# Reshaping a minibinder against a GyrI-like protein

The target is a GyrI-like domain-containing protein from Aliiroseovarius sp.

Target sequence: MVALPSPEFVDAPARCFVGLSDRFTKDTVGKIPALYERFFQAQFCPEHGLCGALFGISYNSAPEGFDYAVAVEVTGNGAVPEGACRIGTVAGRYAVFRHRGPVMEIPQLFEAIFNDWMPGAGVELAEGPVFECYPEDPDCDASDEAGMVMRYEIWVPVKG

Starting binder: SAIEEFEKGFDEILERLNNGELTTEEAKEALEALMMDFYKKMGGNKRFAPAFRPTLKYFVAYN

Structure prediction before any mutation:
Amino acid sequence: MVALPSPEFVDAPARCFVGLSDRFTKDTVGKIPALYERFFQAQFCPEHGLCGALFGISYNSAPEGFDYAVAVEVTGNGAVPEGACRIGTVAGRYAVFRHRGPVMEIPQLFEAIFNDWMPGAGVELAEGPVFECYPEDPDCDASDEAGMVMRYEIWVPVKG
Amino acid sequence: SAIEEFEKGFDEILERLNNGELTTEEAKEALEALMMDFYKKMGGNKRFAPAFRPTLKYFVAYN
């Protein structure tokens, strides 16, 4: 079991993103890597885009499926590339889990947040997307197994 | 391609889970192994590492 870092509670404004999004179901979540490939092949550089981080945004979750976007943040209205979409997050309070570790630990961190931490801390999920931030890691070691380590943040909207 | 091989392997794991050949835990372990194989075939390209989280999380959540 991966040790969950203590979250930072942050009040954030509504944020805007431009990226590629699709709806995924239990039968099609295996196609998410292809969404990332399309995003990188497109060499996304939207108007007013912010450098330095990549975002994964989960939204419109329902029993049968969810929307997922790979995106960059933008600071204003601008042209949206053909085939791309604008995704917004909600203003409010977030529990932000910041971690640096093996990428295969990320799903375990999500399990710990929603199944263990949230019930144990008495914190309720608020409306709005759950999103991940993958900032550029200047200390990233490009050699061998260190290439599997990433710095990332998990932003969970919470009530109160 | 590595993407096509991953998608084929995912569909095979899902079929075996749905047919009762695998438990949910066995399917999760198989998917984790498939993800590592994909990463190696992509030459350790970190750009694809973020995809592991939504694929695995929602596979577990929906199955």

Every structure and every effect on binding described here is a computational prediction, not a measurement.

## Contacts across the binder's three helices

Q: In the binder's first helix, L14 rests against target D27. What happens when L14A shortens it?

A: The mutant ranks about the same, so the starting design remains the running best. A14 has no lasting target contact, while binder K46 gains a salt bridge to target D144. The leucine's contact seems dispensable.

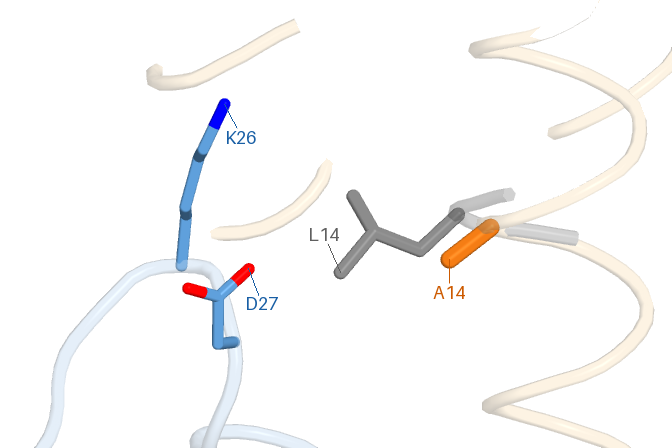
L14A near target K26 and D27, with the old side chain gray, the new one orange and target residues blue. Each close-up shows one of several predicted models, with close polar atoms joined by dashes; the description keeps to bonds found in a majority of the models.

Q: In the third helix, K46 touches target G147 and hydrogen-bonds to the V149 backbone, while binder A51 meets target P33 and Y36. How do K46R and A51F fare together?

A: They are predicted to weaken binding and are dropped. R46 only grazes the target, around E136, D137 and C140. F51 keeps alanine's partners, but binder I3 loses target P33. The ring may crowd this spot, though either replacement could be responsible.

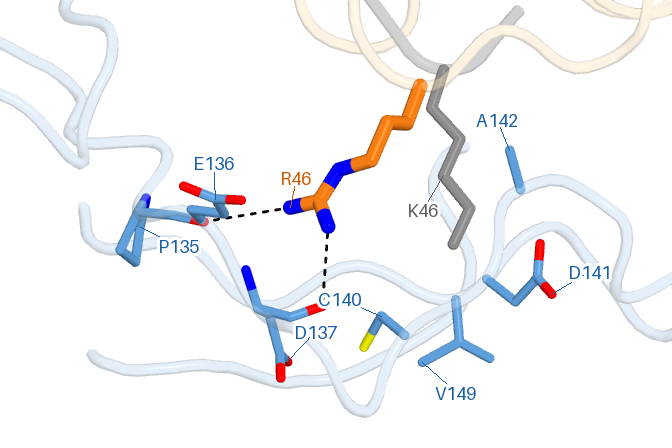
K46R beside target E136, D137, C140 and V149.

Q: M36, in the second helix, lies against target M104. What does M36F do?

A: The rank hardly moves, and methionine stays. The ring meets target A146 and M148 instead, apparently trading one nonpolar contact for a comparable patch.

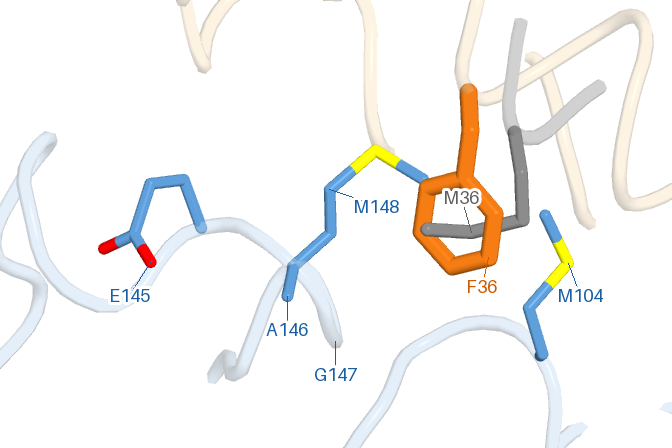
M36F with target M104, A146 and M148.

Q: Second-helix E32 brushes target M104, and third-helix T55 hydrogen-bonds to the backbone of target V29. What follows from E32D with T55A?

A: This mutant ranks lower and is set aside. D32 still brushes target M104, but binder F52 loses that contact, and A55 only skims target V29, G30 and I32. Losing the threonine hydroxyl is a plausible cause, though it is not tested alone.

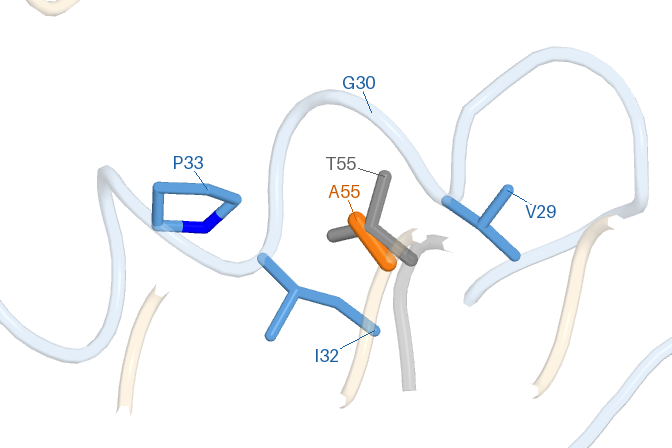
T55A near target V29, G30 and I32.

Q: Third-helix F48 sits against target Y36 and E37. Does adding a hydroxyl through F48Y matter?

A: Predicted binding is essentially unchanged, so F48 remains. The tyrosine also reaches target F40, but binder Y62 loses hydrogen bonds to the backbone of target A62 and G65. Gains and losses may cancel.

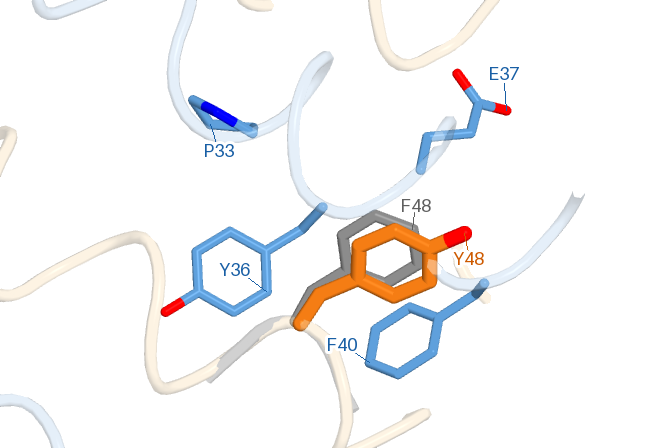
F48Y with target Y36, E37 and F40.

Q: A turn further along, F52 touches target M104. What about F52Y?

A: It ranks level with the running best and is not kept. Y52 adds target V103 and M148, while binder K46 loses its hydrogen bond to target V149. Either aromatic ring seems to fit.

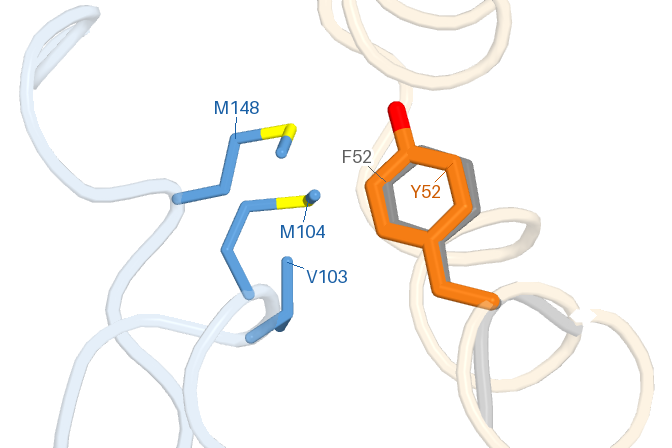
F52Y beside target V103, M104 and M148.

Q: Binder M36 contacts target M104, and binder T55 bonds to the target's V29 backbone. What if M36F is combined with T55K?

A: The mutant is less likely to bind, by the model, and is discarded. The binder shifts: F36 stays by target M104, K55 meets target P107, and binder P54 leaves target I32 and Y68. Since M36F alone is neutral, the likely cause is the long, charged lysine replacing a short hydrogen-bonding side chain.

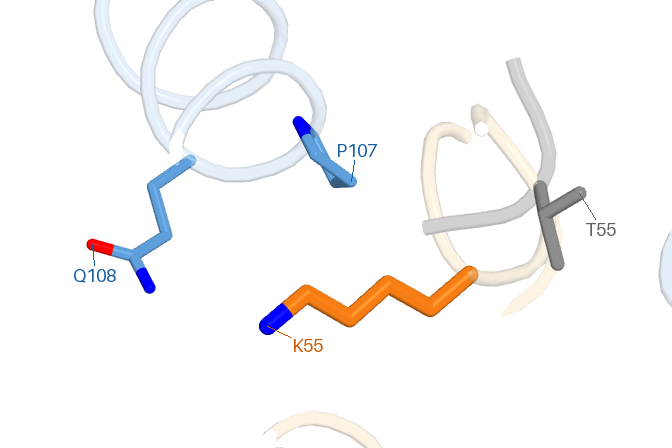
T55K near target P107 and Q108, with the old binder laid onto the new pose.

## The first helix and the target's M148 loop

Q: First-helix F6 covers target G30 and P33, while binder K46 meets target G147 and V149. How does the design respond to F6A with K46F?

A: It ranks far worse, and neither replacement is retained. The model cannot place the binder reliably, so there are no new contacts to read. Removing the F6 ring could cost nonpolar packing, but K46F may contribute too.

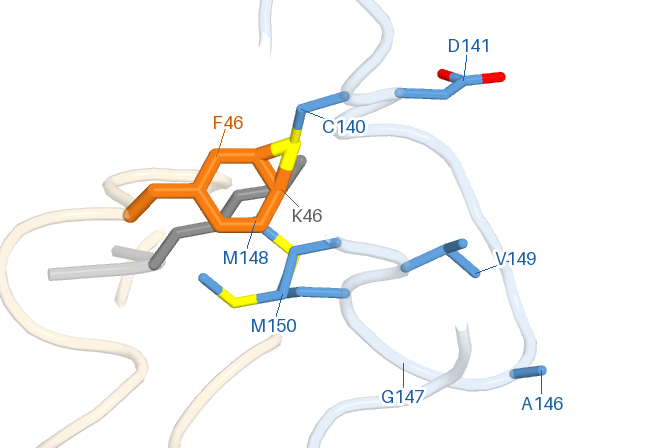
K46F with target C140, G147, M148 and V149.

Q: Binder L14 leans on target D27. What comes of enlarging it with L14Y?

A: The rank is much the same, and leucine stays. Y14 reaches target K26 as well as D27. With alanine also neutral, size seems to matter little here.

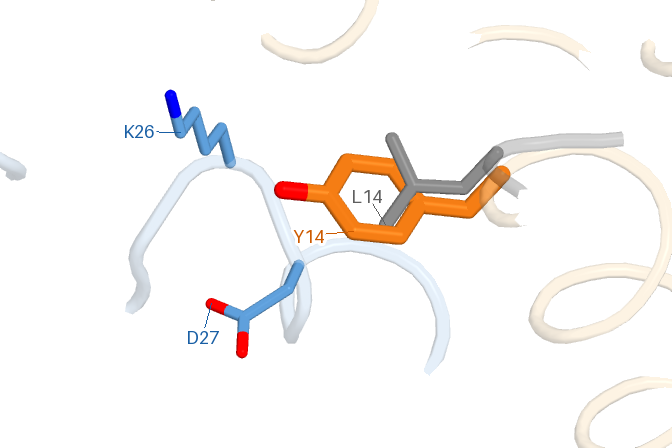
L14Y beside target K26 and D27.

Q: First-helix F10 lies over target V29 and G30, and binder F52 touches target M104. What is the effect of F10R with F52L?

A: The pair is predicted to impair binding severely and is rejected. No dependable bound arrangement emerges. Putting a charge against a nonpolar patch may be costly, as may losing either ring, and these effects cannot be separated.

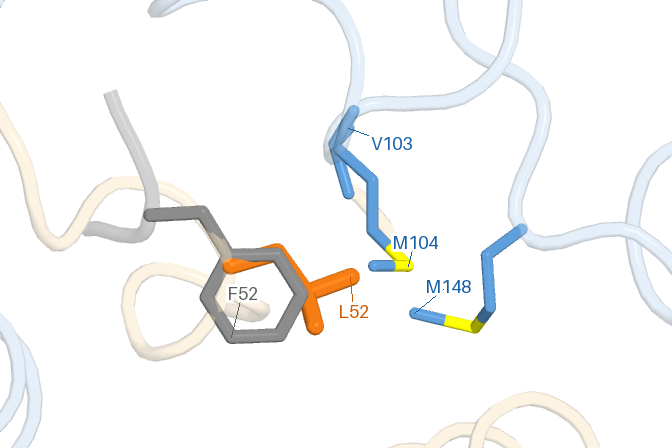
F52L near target V103, M104 and M148.

Q: Binder K46 contacts target G147 and bonds to the V149 backbone. What happens when K46L removes its charge?

A: The mutant is about as likely to bind, by the model, so lysine remains. L46 settles against target C140, A142 and M148, and binder K40 reaches target D144. Nonpolar packing may make up for the missing hydrogen bond.

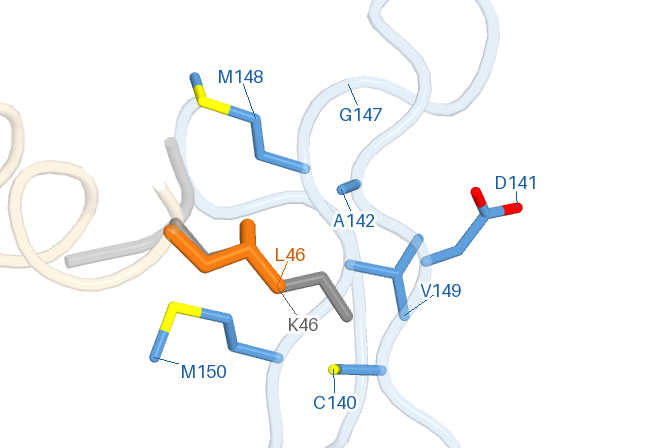
K46L with target C140, A142 and M148.

## The third helix and the loop before it

Q: Binder G44, in a loop, has no stable target contact, and third-helix P54 sits against target I32 and Y68. What do G44Y and P54A do together?

A: The mutant ranks far higher and becomes the running best, carrying both replacements forward. Y44 lightly touches target E145, and A54 keeps proline's partners. Binder A49, F52 and R53 gain target M150, P33 and V103, respectively, though binder F52 loses target M104 and binder Y62 loses some contact. Alanine may allow a more regular helix, since proline cannot donate a backbone hydrogen bond, and replacing glycine may steady the loop. Neither can take sole credit.

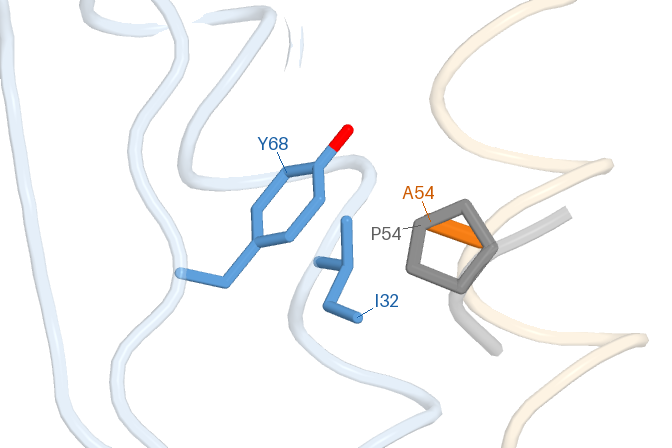
P54A against target I32 and Y68.

Q: Further along that helix, K57 rests on target F110, and binder F59 just reaches target V29. How do K57I and F59M compare with the new running best?

A: They are predicted to weaken binding greatly and are left behind. Neither new side chain holds a target contact, and binder A51 and F52 lose target I32 and P33, respectively. Isoleucine may lack lysine's reach, or F59 may support the binder's own fold.

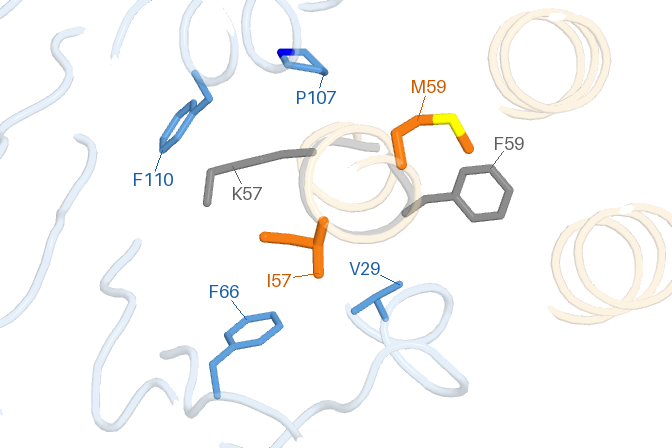
K57I and F59M with target V29, F66, P107 and F110.

Q: First-helix E7 forms a salt bridge with target K31. Third-helix R53 touches target V103 and I106, pairs with E132 and hydrogen-bonds to Y134. What results from E7S with R53W?

A: The mutant ranks worse and is not adopted. S7 merely grazes target G30. W53 lies among target I106, F110, E132 and Y134, keeping the hydrogen bond, while binder K57 takes over the salt bridge to target E132. The cost could come from losing the bridge to target K31 or from tryptophan's bulk.

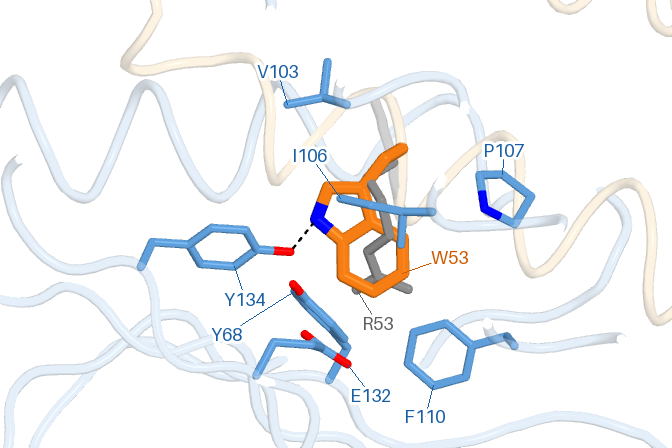
R53W among target I106, F110, E132 and Y134.

## Around target P33, M148 and Y134

Q: First-helix I3 meets target P33, A34 and E37. Does moving its branch point with I3L make a difference?

A: Predicted binding holds steady, and isoleucine stays. L3 touches the same residues, suggesting that either branched shape serves.

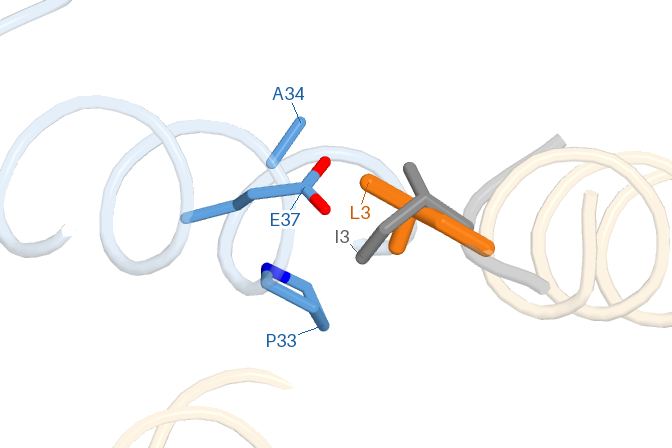
I3L beside target P33, A34 and E37.

Q: Second-helix Y39 spans target E145 and M148. Where does Y39V rank?

A: It ranks lower, so tyrosine is retained. V39 reaches only target M148, which binder F52 no longer touches. Valine is probably too short to cover this target loop.

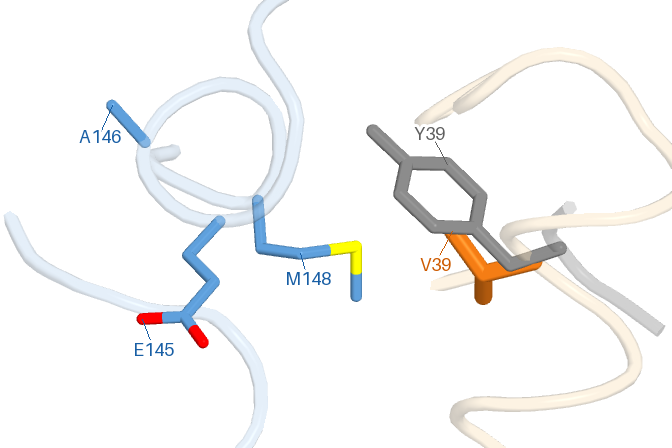
Y39V near target E145, A146 and M148.

Q: Binder R53 contacts target V103 and I106, with a salt bridge to E132 and a hydrogen bond to Y134. What does R53S bring?

A: It is predicted to strengthen binding and joins the running best. S53 keeps the contact with target I106 and the bond to Y134. Binder K57 now pairs with target E132, and binder Y39 gains target G147. The tryptophan mutant shows the same salt bridge handover, so serine's advantage may lie in hydrogen bonding with less bulk, although E7S clouds that comparison.

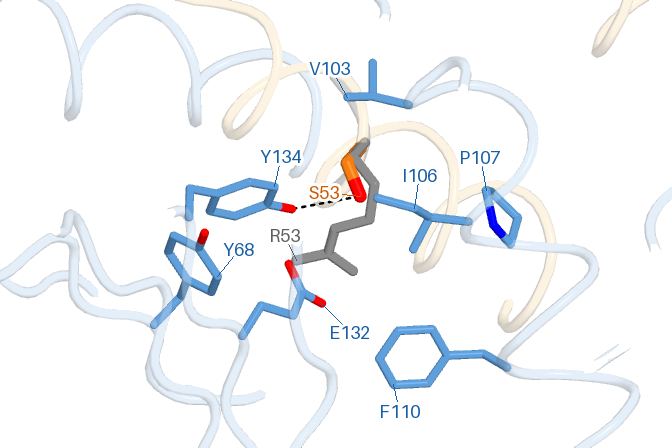
R53S among target I106, F110, E132 and Y134.

## The interface as a whole

The best design overall carries G44Y, R53S and P54A, and ranks far better than the start.

Final binder: SAIEEFEKGFDEILERLNNGELTTEEAKEALEALMMDFYKKMGYNKRFAPAFSATLKYFVAYN

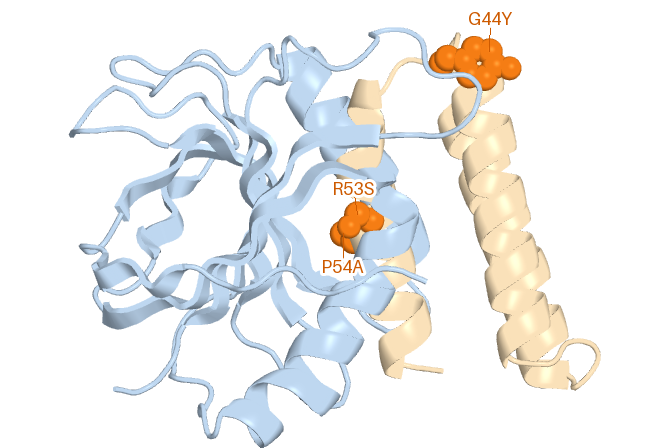
The final complex, with the target pale blue, the binder pale orange and side chains that differ from the start as orange spheres.

The predictions favor an interface centred on the binder's third helix, with small side chains in its middle: serine at 53 bonding to target Y134, and alanine at 54 against target I32 and Y68, tested only alongside tyrosine at binder position 44. They also favor keeping threonine at 55 for the target's V29 backbone, lysine at 57 for target F110 and E132, and tyrosine at 39 across the target's M148 loop. Binder positions 3, 14, 36, 46, 48 and 52 tolerate the single replacements tried, without gain.

Evidence from paired replacements is less certain, but it favors preserving the binder's rings at 6, 10, 52 and 59 and its negative charge at 7, and avoiding bulky rings at 51 and 53 or a long, charged side chain at 55.